# Side-chain replacements in an antibody Fv modelled against flagellar FliJ

The starting design is an antibody Fv that lies along a helical face of the bacterial flagellar protein FliJ. All structures and binding effects described here are computational estimates that await experimental testing.

Target sequence: MKRFQFKLQKLLDLREAKEKEIKNELMKVLSEQNRERNFQHELNEKIAEYEGKLSEMQKKGVFNPAEAMAILRFADVSRNAIVASEKRVQALEPEVQRIRERLVVASREKKVVEKLKERKLDEYNYELNREISKENDDMNQKIYHKKIM

Starting design: VH: EVQLLESGGGLVQPGGSLRLSCAASGFTFSSYDMSWVRQAPGKGLEWVSSIDKYGIMTYYADSVKGRFTISRDNSKNTLYLQMNSLRAEDTAVYYCARIDTSYGYYYAYMDVWGQGTTVTVSS VL: QAVLTQPASLSASPGASASLTCTLRSGIKVSYRTIYWYQQKPGSPPQYLLRYVSDSDKQQGSGVPSRFSGSKDASANAGILLISGLQSEDEADYYCMIKSGNDYVFGGGTKLTVL

Predicted structure:
């Protein structure tokens, strides 16, 4: 019995390659959003550190007006940078959705060919099992006849 | 009700492979990042892997990089973990966990957990 | 050196308070980090309890009793889970967690026994 061969394997390979290309495009944009969010995370940690320093200065009564004002200025500038960073994340969202729409189309086109391959493989496996069962029946009949004789 | 149900655990020999599944229900699966967390017998929790809601950005613990592959099928509401080149130290209960980001990604955490599926790698 | 260190066990009486510590290794300051806490009862998956950054930046998990609270001890570089008014059902394993970049890191866990 012949080995399974899929006539449209080159088409399937092309559609898999197209889907992968679009996934890589999406990954680049999502990675940019992730870098912005990591930047926001680092700034939030720095704000928490410096506001903790200000709280300790107030508790101990060791108040330095210049240091306190520097902390407040840093916190204000950093919060504005976090807001600007979130705006950049949101500005990328339309491109994320556009690439997702292209990915949906590419994935659907690939799946049509994949389902055809699955169907052809099922047909092949059905025919293979028929041939195996036929050979087993022929062998069993030969064994049975030998015993009767 | 929000539920996560793992399956596919079992006994496997070292060097073998196993694929875990996690069926999600009661929420919009495609809106959430997802993760796998494991717990060896008598041991603590260890994060294994996570995947973003689109199925594109994936992250792995160093102990499983190159051997495990996380994936998801949002049309089937299912999370997967393909585990290859299994070792005895991979023996654990594997939990599927949903990642909540409703307070932003800065506060991401595992908010809903499945009951776990047991993987045993016997030598 | 472990990133998060928790004592292996702790015992306390019903009605008392238990203070569970989660110490960050040197090089990671607790003041920078959100500390997440999870409870795990025997034979069950973990459950989220709460997170804590500061008194103005904290969040209690849904349905988690107010007797569970978070704090920090900056001098010990530790997050703290305080459980007041201990009940027998609080007997469980407790894990702290931090987010490190895109990774999640758990402590080794503390077994709380209520005697």
């Amino acid at each position: 019995m012949k080995r399974f061969q899929f006539k449209l394997q080159k088409l399937l390979d092309l559609r898999e390659a197209k889907e992968k290309e679009i996934k890589n495009e999406l990954m680049k944009v999502l990675s940019e959003q992730n870098r912005e969010r990591n930047f926001q995370h680092e700034l939030n940690e720095k704000i928490a550190e410096y506001e903790g320093k200000l709280s300790e200065m107030q508790k101990k009564g060791v108040f330095n007006p210049a240091e306190a004002m520097a902390i407040l200025r840093f916190a204000d500038v950093s919060r504005n940078a976090i807001v600007a960073s979130e705006k950049r994340v949101q500005a990328l969202e339309p491109e994320v959705q556009r690439i997702r729409e292209r990915l949906v189309v590419a994935s659907r086109e690939k799946k049509v060919v994949e389902k055809l391959k699955e169907r052809k493989l099922d047909e092949y496996n059905y025919e293979l099992n028929r041939e195996i069962s036929k050979e087993n029946d022929d062998m069993n009949q030969k064994i049975y006849h030998k015993k009767i004789m | 009700e929000v539920q996560l149900l793992e399956s596919g655990g079992g006994l496997v020999q070292p060097g073998g492979s196993l694929r875990l599944s996690c069926a999600a229900s009661g929420f919009t699966f495609s809106s959430y990042d997802m993760s796998w967390v494991r717990q060896a017998p008598g041991k603590g929790l260890e994060w294994v892997s996570s995947i973003d809601k689109y199925g594109i950005m994936t992250y792995y613990a160093d102990s499983v990089k190159g051997r495990f592959t996380i994936s998801r099928d949002n049309s089937k509401n299912t999370l997967y973990l393909q585990m290859n080149s299994l070792r005895a130290e991979d023996t654990a209960v594997y939990y599927c966990a949903r990642i909540d980001t409703s307070y932003g990604y800065y506060y991401a955490y595992m908010d809903v957990w499945g009951q776990g599926t047991t993987v045993t790698v016997s030598s | 050196q472990a990133v998060l260190t928790q004592p292996a066990s702790l015992s306390a009486s019903p009605g008392a308070s238990a203070s569970l510590t989660c110490t960050l290794r040197s090089g990671i300051k607790v003041s920078y980090r959100t500390i997440y806490w999870y409870q795990q009862k025997p034979g069950s998956p973990p459950q989220y309890l709460l997170r804590y950054v500061s008194d103005s930046d904290k969040q209690q998990g849904s349905g988690v009793p107010s007797r569970f609270s978070g704090s920090k001890d900056a001098s010990a570089n530790a997050g703290i889970l305080l459980i007041s008014g201990l009940q027998s059902e609080d007997e469980a394993d407790y894990y702290c967690m931090i987010k490190s970049g895109n990774d999640y890191v758990f402590g080794g866990g503390t077994k709380l026994t209520v005697l």

Binder residues carry the prefix H: (heavy chain) or L: (light chain), and unprefixed residues belong to the target. Numbering runs sequentially along each chain and follows no antibody scheme.

CDR-H2 covers a largely hydrophobic patch, where H:Tyr54, H:Ile56 and H:Met57 gather around Leu30. Farther along the helix, CDR-H3 places H:Tyr105 against Arg37 and H:Tyr106 against His41 and Asn44. CDR-L1 meets an acidic stretch, with L:Arg33 forming a salt bridge to Glu45 and L:Tyr32 a hydrogen bond to Glu49. Each trial modifies the working design, meaning the best so far, and is compared with it.

1. The first trial puts aspartate in place of H:Tyr105, whose ring rests against Arg37. The variant is expected to be a much weaker binder. It cannot be placed reliably on the target. Although aspartate could in principle pair with arginine, a short, charged side chain appears to be a poor substitute for the broad aromatic surface.

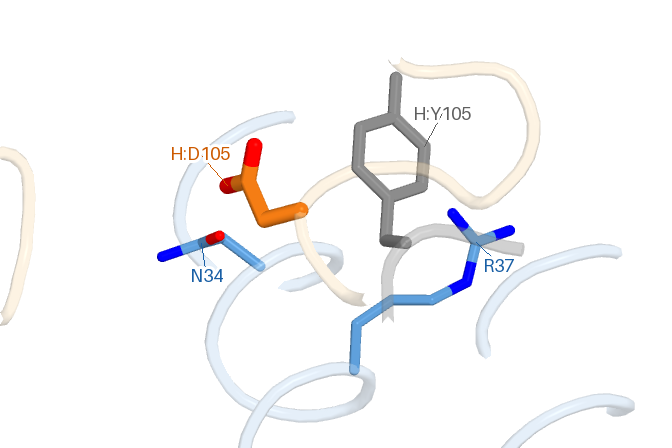
Aspartate in place of H:Tyr105 near Asn34 and Arg37, with the old side chain gray, the new one orange and target residues blue. In every panel, a dashed line is a polar contact in that particular model; the text follows the consensus of the predictions, so the two can differ.

2. Phenylalanine is tried in place of H:Ile56, which nestles among Lys23, Leu26, Met27 and Leu30. This replacement is computed to be strongly unfavorable. No dependable binding geometry emerges, perhaps because the rigid ring is too bulky for the space between these helical turns.

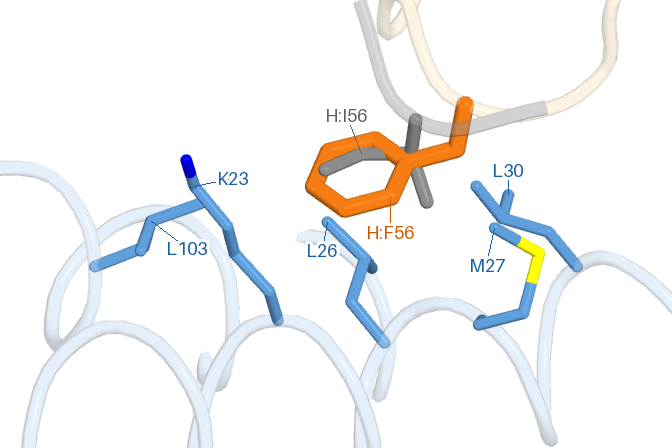
Phenylalanine in place of H:Ile56, with Lys23, Leu26, Met27 and Leu30.

3. In CDR-L1, lysine stands in place of L:Arg33, the salt-bridge partner of Glu45. A stronger binder is expected, and this variant becomes the working design. Lysine keeps the same salt bridge, so the pairing alone does not explain the gain. Its smaller charged group may be easier to accommodate.

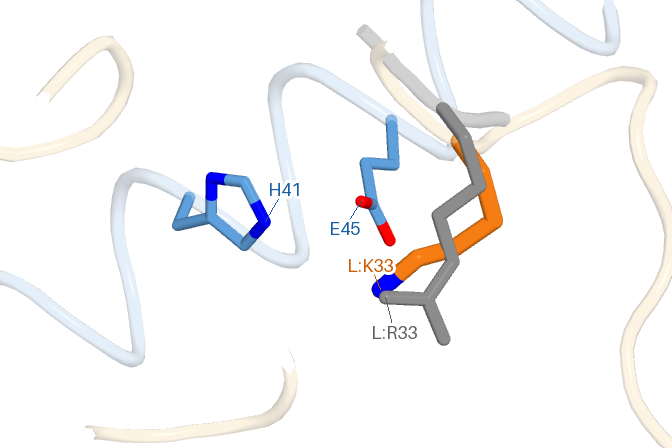
Lysine in place of L:Arg33, beside His41 and Glu45.

4. The adjacent position receives phenylalanine in place of L:Tyr32, which lies against Glu45 and Glu49. The computed effect is highly unfavorable, and the arrangement of the complex becomes uncertain. Only a hydroxyl has been removed, which suggests that a wholly nonpolar ring is poorly suited to this acidic surface.

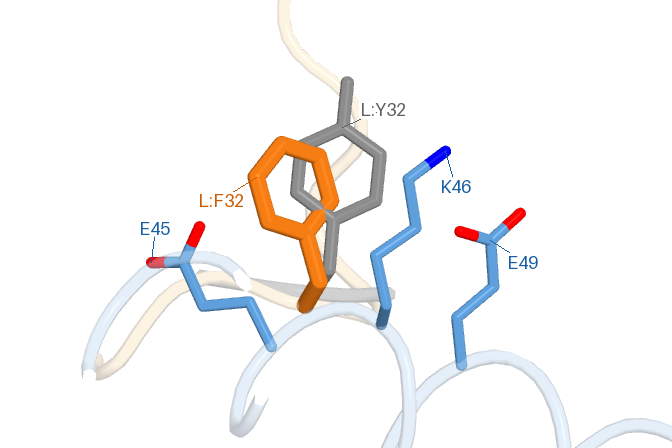
Phenylalanine in place of L:Tyr32, superposed on the earlier design's pose near Glu45, Lys46 and Glu49.

5. This trial combines tryptophan in place of H:Tyr54 with tyrosine in place of H:Ile56. In the working design, H:Tyr54 contacts Leu30, Val96 and Arg100 and hydrogen-bonds to Glu93 and Gln97, while H:Ile56 occupies the patch from Lys23 to Leu30. The double variant is expected to be a far weaker binder. It has no well-defined placement. Enlarging both side chains may crowd the area around Leu30, although their separate effects cannot be distinguished.

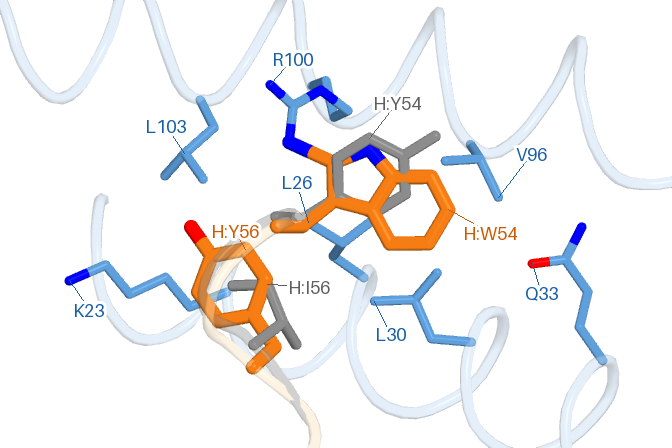
Tryptophan in place of H:Tyr54 and tyrosine in place of H:Ile56, with Leu26, Leu30, Val96 and Arg100 among the residues drawn.

6. Threonine is introduced in place of L:Lys33, which pairs with Glu45. The replacement is computed to be very unfavorable, leaving no trustworthy model of the contacts. Threonine is short and neutral, so it probably fails to supply the reach and positive charge that lysine and arginine share.

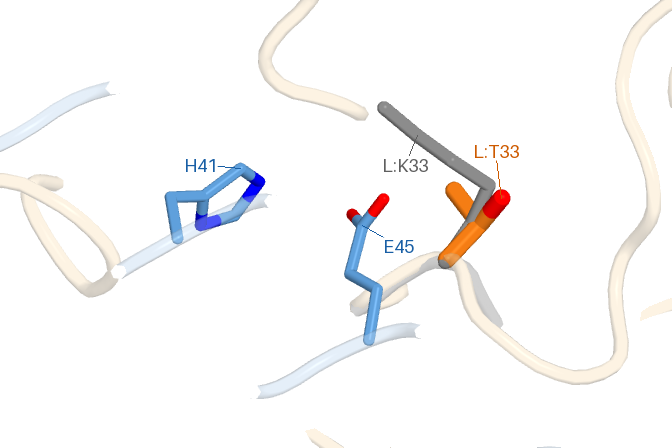
Threonine in place of L:Lys33, overlaid on the earlier design's pose beside His41 and Glu45.

7. Leucine in place of H:Ile56 is paired with glycine in place of H:Tyr106. The isoleucine touches Lys23, Leu26, Met27 and Leu30, and the tyrosine lies against His41 and Asn44, with a backbone hydrogen bond to His41. Together the replacements are computed to be favorable, and both enter the working design. Leucine retains the isoleucine's partners, whereas glycine only grazes Arg37 and His41. H:Tyr105 leaves Arg37, reaches Ile82 and forms a backbone-to-backbone hydrogen bond with His41, which H:Tyr107 now also contacts. H:Tyr54 loses its hydrogen bond to Glu93. A better-seated CDR-H3 could account for the gain, but neither replacement is tested alone.

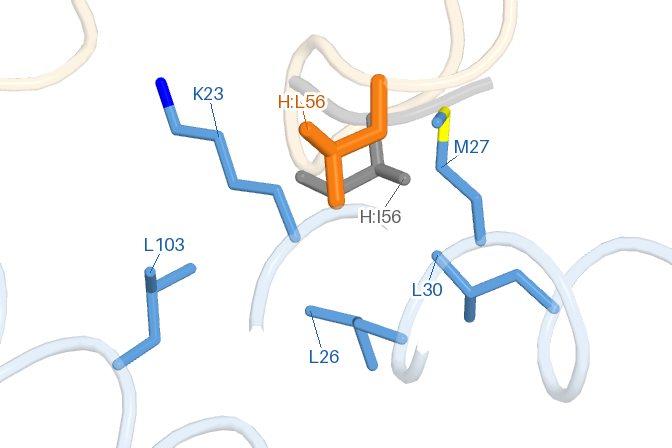
Leucine in place of H:Ile56, among Lys23, Leu26, Met27 and Leu30.

8. Glycine is put in place of L:Tyr32, whose ring now rests on Glu49. The result is expected to be a much stronger binder and is carried forward. Glycine makes only slight contact with Glu45, Ala48 and Glu49, but elsewhere H:Tyr107 reaches Asn44 and L:Asn102 hydrogen-bonds to Asn38. Removing the ring plausibly lets the Fv settle closer to the helix, outweighing a new and potentially repulsive approach of L:Lys29 to Lys53.

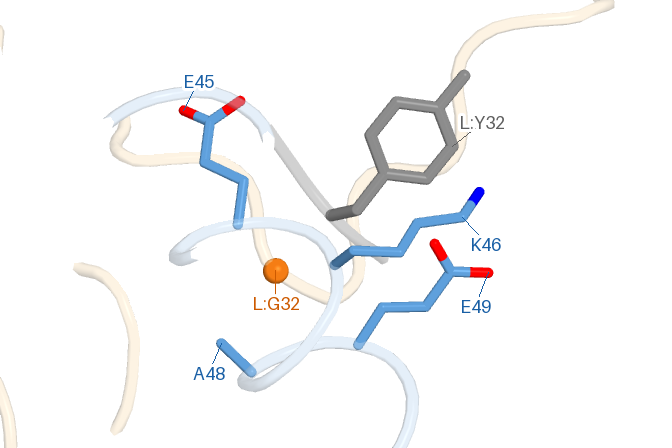
Glycine in place of L:Tyr32, facing Glu45, Lys46, Ala48 and Glu49.

9. CDR-H3 receives alanine in place of H:Gly104, which just brushes Arg37. This is computed to be strongly unfavorable. Alanine makes no persistent target contact, and although H:Tyr103 now meets Arg37, H:Tyr105 loses Gln40, Ile82 and its backbone bond to His41. The glycine probably permits a loop shape that positions its neighbor.

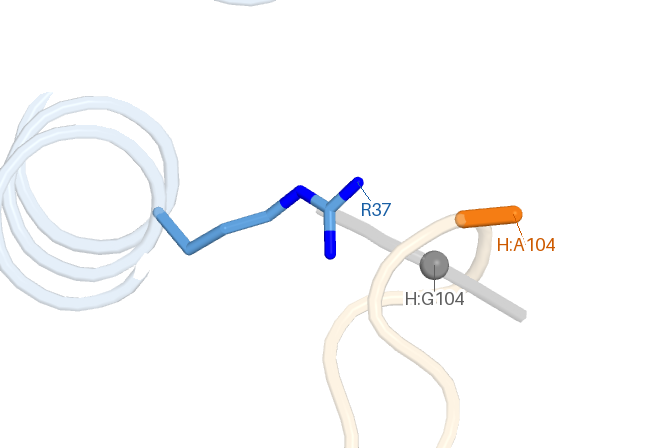
Alanine in place of H:Gly104, near Arg37.

10. Phenylalanine is tested in place of L:Gly32, which skims Glu45, Ala48 and Glu49. A much weaker binder is expected. The ring contacts Glu49 and L:Thr34 gains hydrogen bonds to Glu45, but the L:Lys33 salt bridge and the contact between H:Tyr107 and Asn44 disappear. L:Lys29 also moves away from Lys53. Bulk here seems to shift the binder, gaining local contacts at the expense of more useful ones.

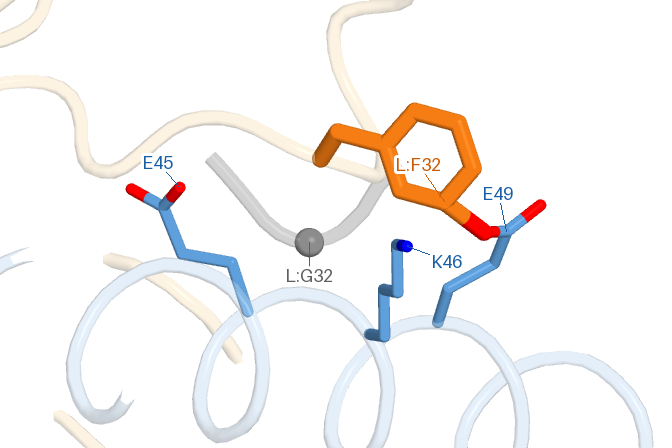
Phenylalanine in place of L:Gly32 near Glu45, Lys46 and Glu49, with the old binder superposed on the new pose.

11. Lysine in place of H:Ser31, a CDR-H1 residue without a stable target contact, accompanies phenylalanine in place of L:Gly32, which lightly touches the acidic stretch. The combination is computed to be highly unfavorable, and its position on the target is unresolved. Since the phenylalanine is damaging by itself, all that can be said of the lysine is that it provides no rescue.

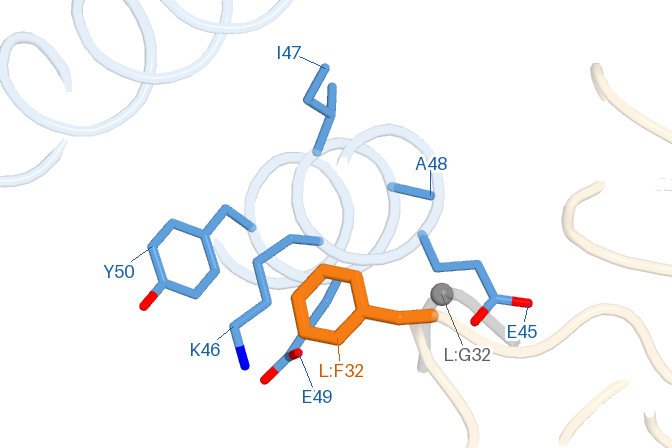
Phenylalanine in place of L:Gly32, overlaid on the earlier design's pose along Glu45 to Tyr50.

12. Arginine goes in place of H:Tyr54, which now leans on Leu30 and Arg100. This variant is expected to be a far weaker binder. No reliable complex is obtained. Likely causes are the loss of the ring against Leu30 and the arrival of a positive charge beside Arg100.

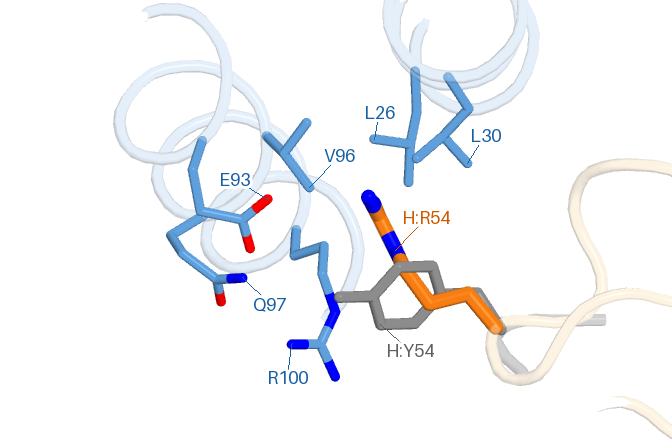
Arginine in place of H:Tyr54, superposed on the earlier design's pose near Leu30, Glu93, Val96 and Arg100.

13. Glutamine is tried in place of H:Tyr105, which contacts Gln40 and Ile82 and bonds to the His41 backbone. The replacement is computed to be unfavorable. Glutamine hydrogen-bonds to Asn44, while H:Tyr107 loses contact with that residue and L:Lys29 withdraws from Lys53. The new polar bond apparently does not make up for the lost aromatic packing.

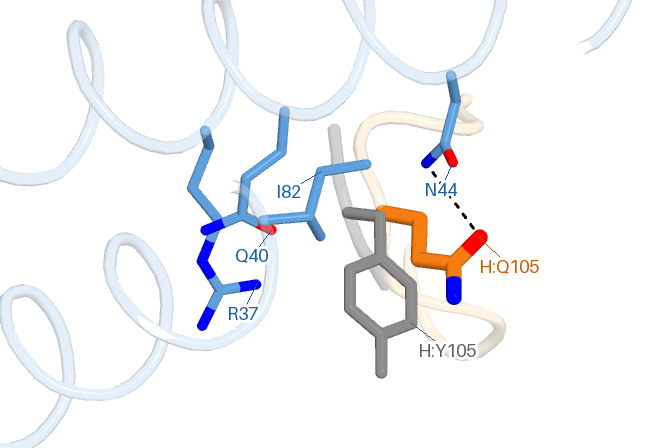
Glutamine in place of H:Tyr105, with Arg37, Gln40, Asn44 and Ile82.

14. CDR-H2 takes valine in place of H:Leu56, which spans Lys23, Leu26, Met27 and Leu30. The computed effect is strongly unfavorable. Valine no longer reaches Lys23, H:Tyr105 loses its backbone bond to His41, and H:Tyr107 parts from His41 and Asn44. A shorter side chain here may alter how the whole Fv rests on the helix.

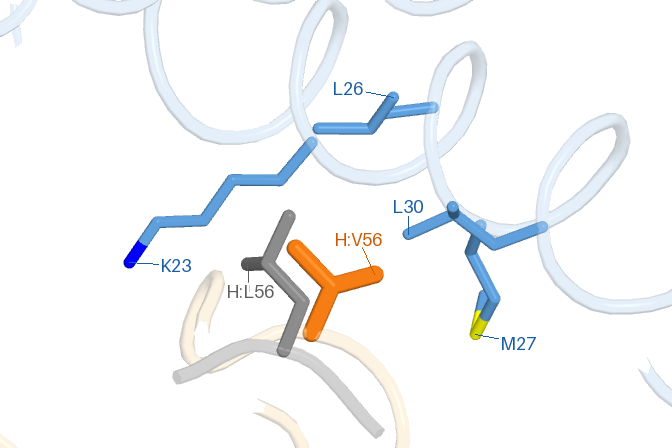
Valine in place of H:Leu56, beside Lys23, Leu26, Met27 and Leu30.

15. Tyrosine in place of H:Gly106 is combined with leucine in place of L:Val53 in CDR-L2. The glycine has only marginal contact with Arg37 and His41, as does the valine with Ala48. The variant is expected to be a much weaker binder. Tyrosine settles against His41 and Asn44 and leucine against Ala48, but H:Tyr105 returns to Arg37, giving up Gln40, Ile82 and its bond to His41. This reverses the shift seen in trial 7 and suggests that glycine at H:106 supports that arrangement, though the leucine may share responsibility for the loss.

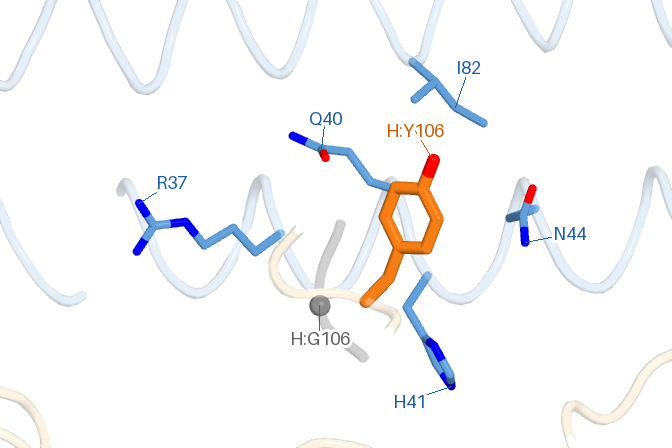
Tyrosine in place of H:Gly106, with Arg37, Gln40, His41, Asn44 and Ile82.

The best design overall is that of trial 8. It carries leucine in place of H:Ile56, glycine in place of H:Tyr106, glycine in place of L:Tyr32 and lysine in place of L:Arg33. Its interface is modelled with confidence, and it is expected to be a much stronger binder than the starting design.

Final design: VH: EVQLLESGGGLVQPGGSLRLSCAASGFTFSSYDMSWVRQAPGKGLEWVSSIDKYGLMTYYADSVKGRFTISRDNSKNTLYLQMNSLRAEDTAVYYCARIDTSYGYGYAYMDVWGQGTTVTVSS VL: QAVLTQPASLSASPGASASLTCTLRSGIKVSGKTIYWYQQKPGSPPQYLLRYVSDSDKQQGSGVPSRFSGSKDASANAGILLISGLQSEDEADYYCMIKSGNDYVFGGGTKLTVL

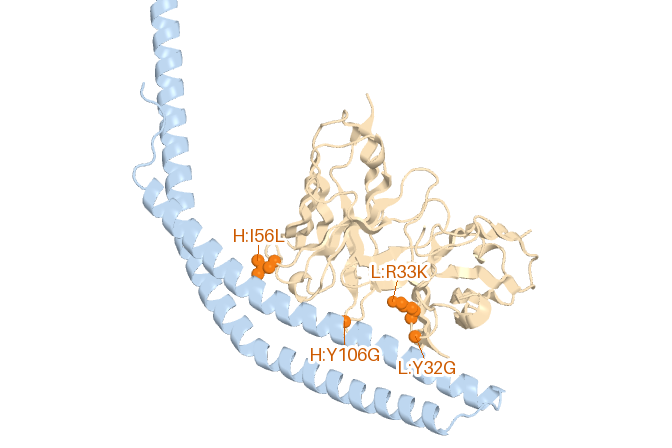
The whole final complex, with the target pale blue, the binder pale orange and side chains that differ from the start shown as orange spheres.

The predictions favor a binder that engages three regions along the FliJ helix. At the hydrophobic patch, they favor tyrosine at H:54 against Leu30 and Arg100, and an aliphatic side chain of leucine's size at H:56, with H:Met57 alongside. In the middle, H:Tyr105 and H:Tyr107 supply aromatic surface for Gln40, His41, Asn44 and Ile82, apparently helped by glycines at H:104 and H:106. H:Tyr59 and L:Asn102 add hydrogen bonds to Asn34, and the latter also to Asn38, although neither position is varied. At the acidic end, the preference is for glycine at L:32 and a long, positive side chain at L:33 to pair with Glu45, with lysine ahead of arginine.

The predictions disfavor arginine at H:54, phenylalanine or valine at H:56, aspartate or glutamine at H:105, phenylalanine at L:32 and threonine at L:33. They also caution against enlarging the interface glycines, since a side chain that gains a local contact can displace better ones elsewhere.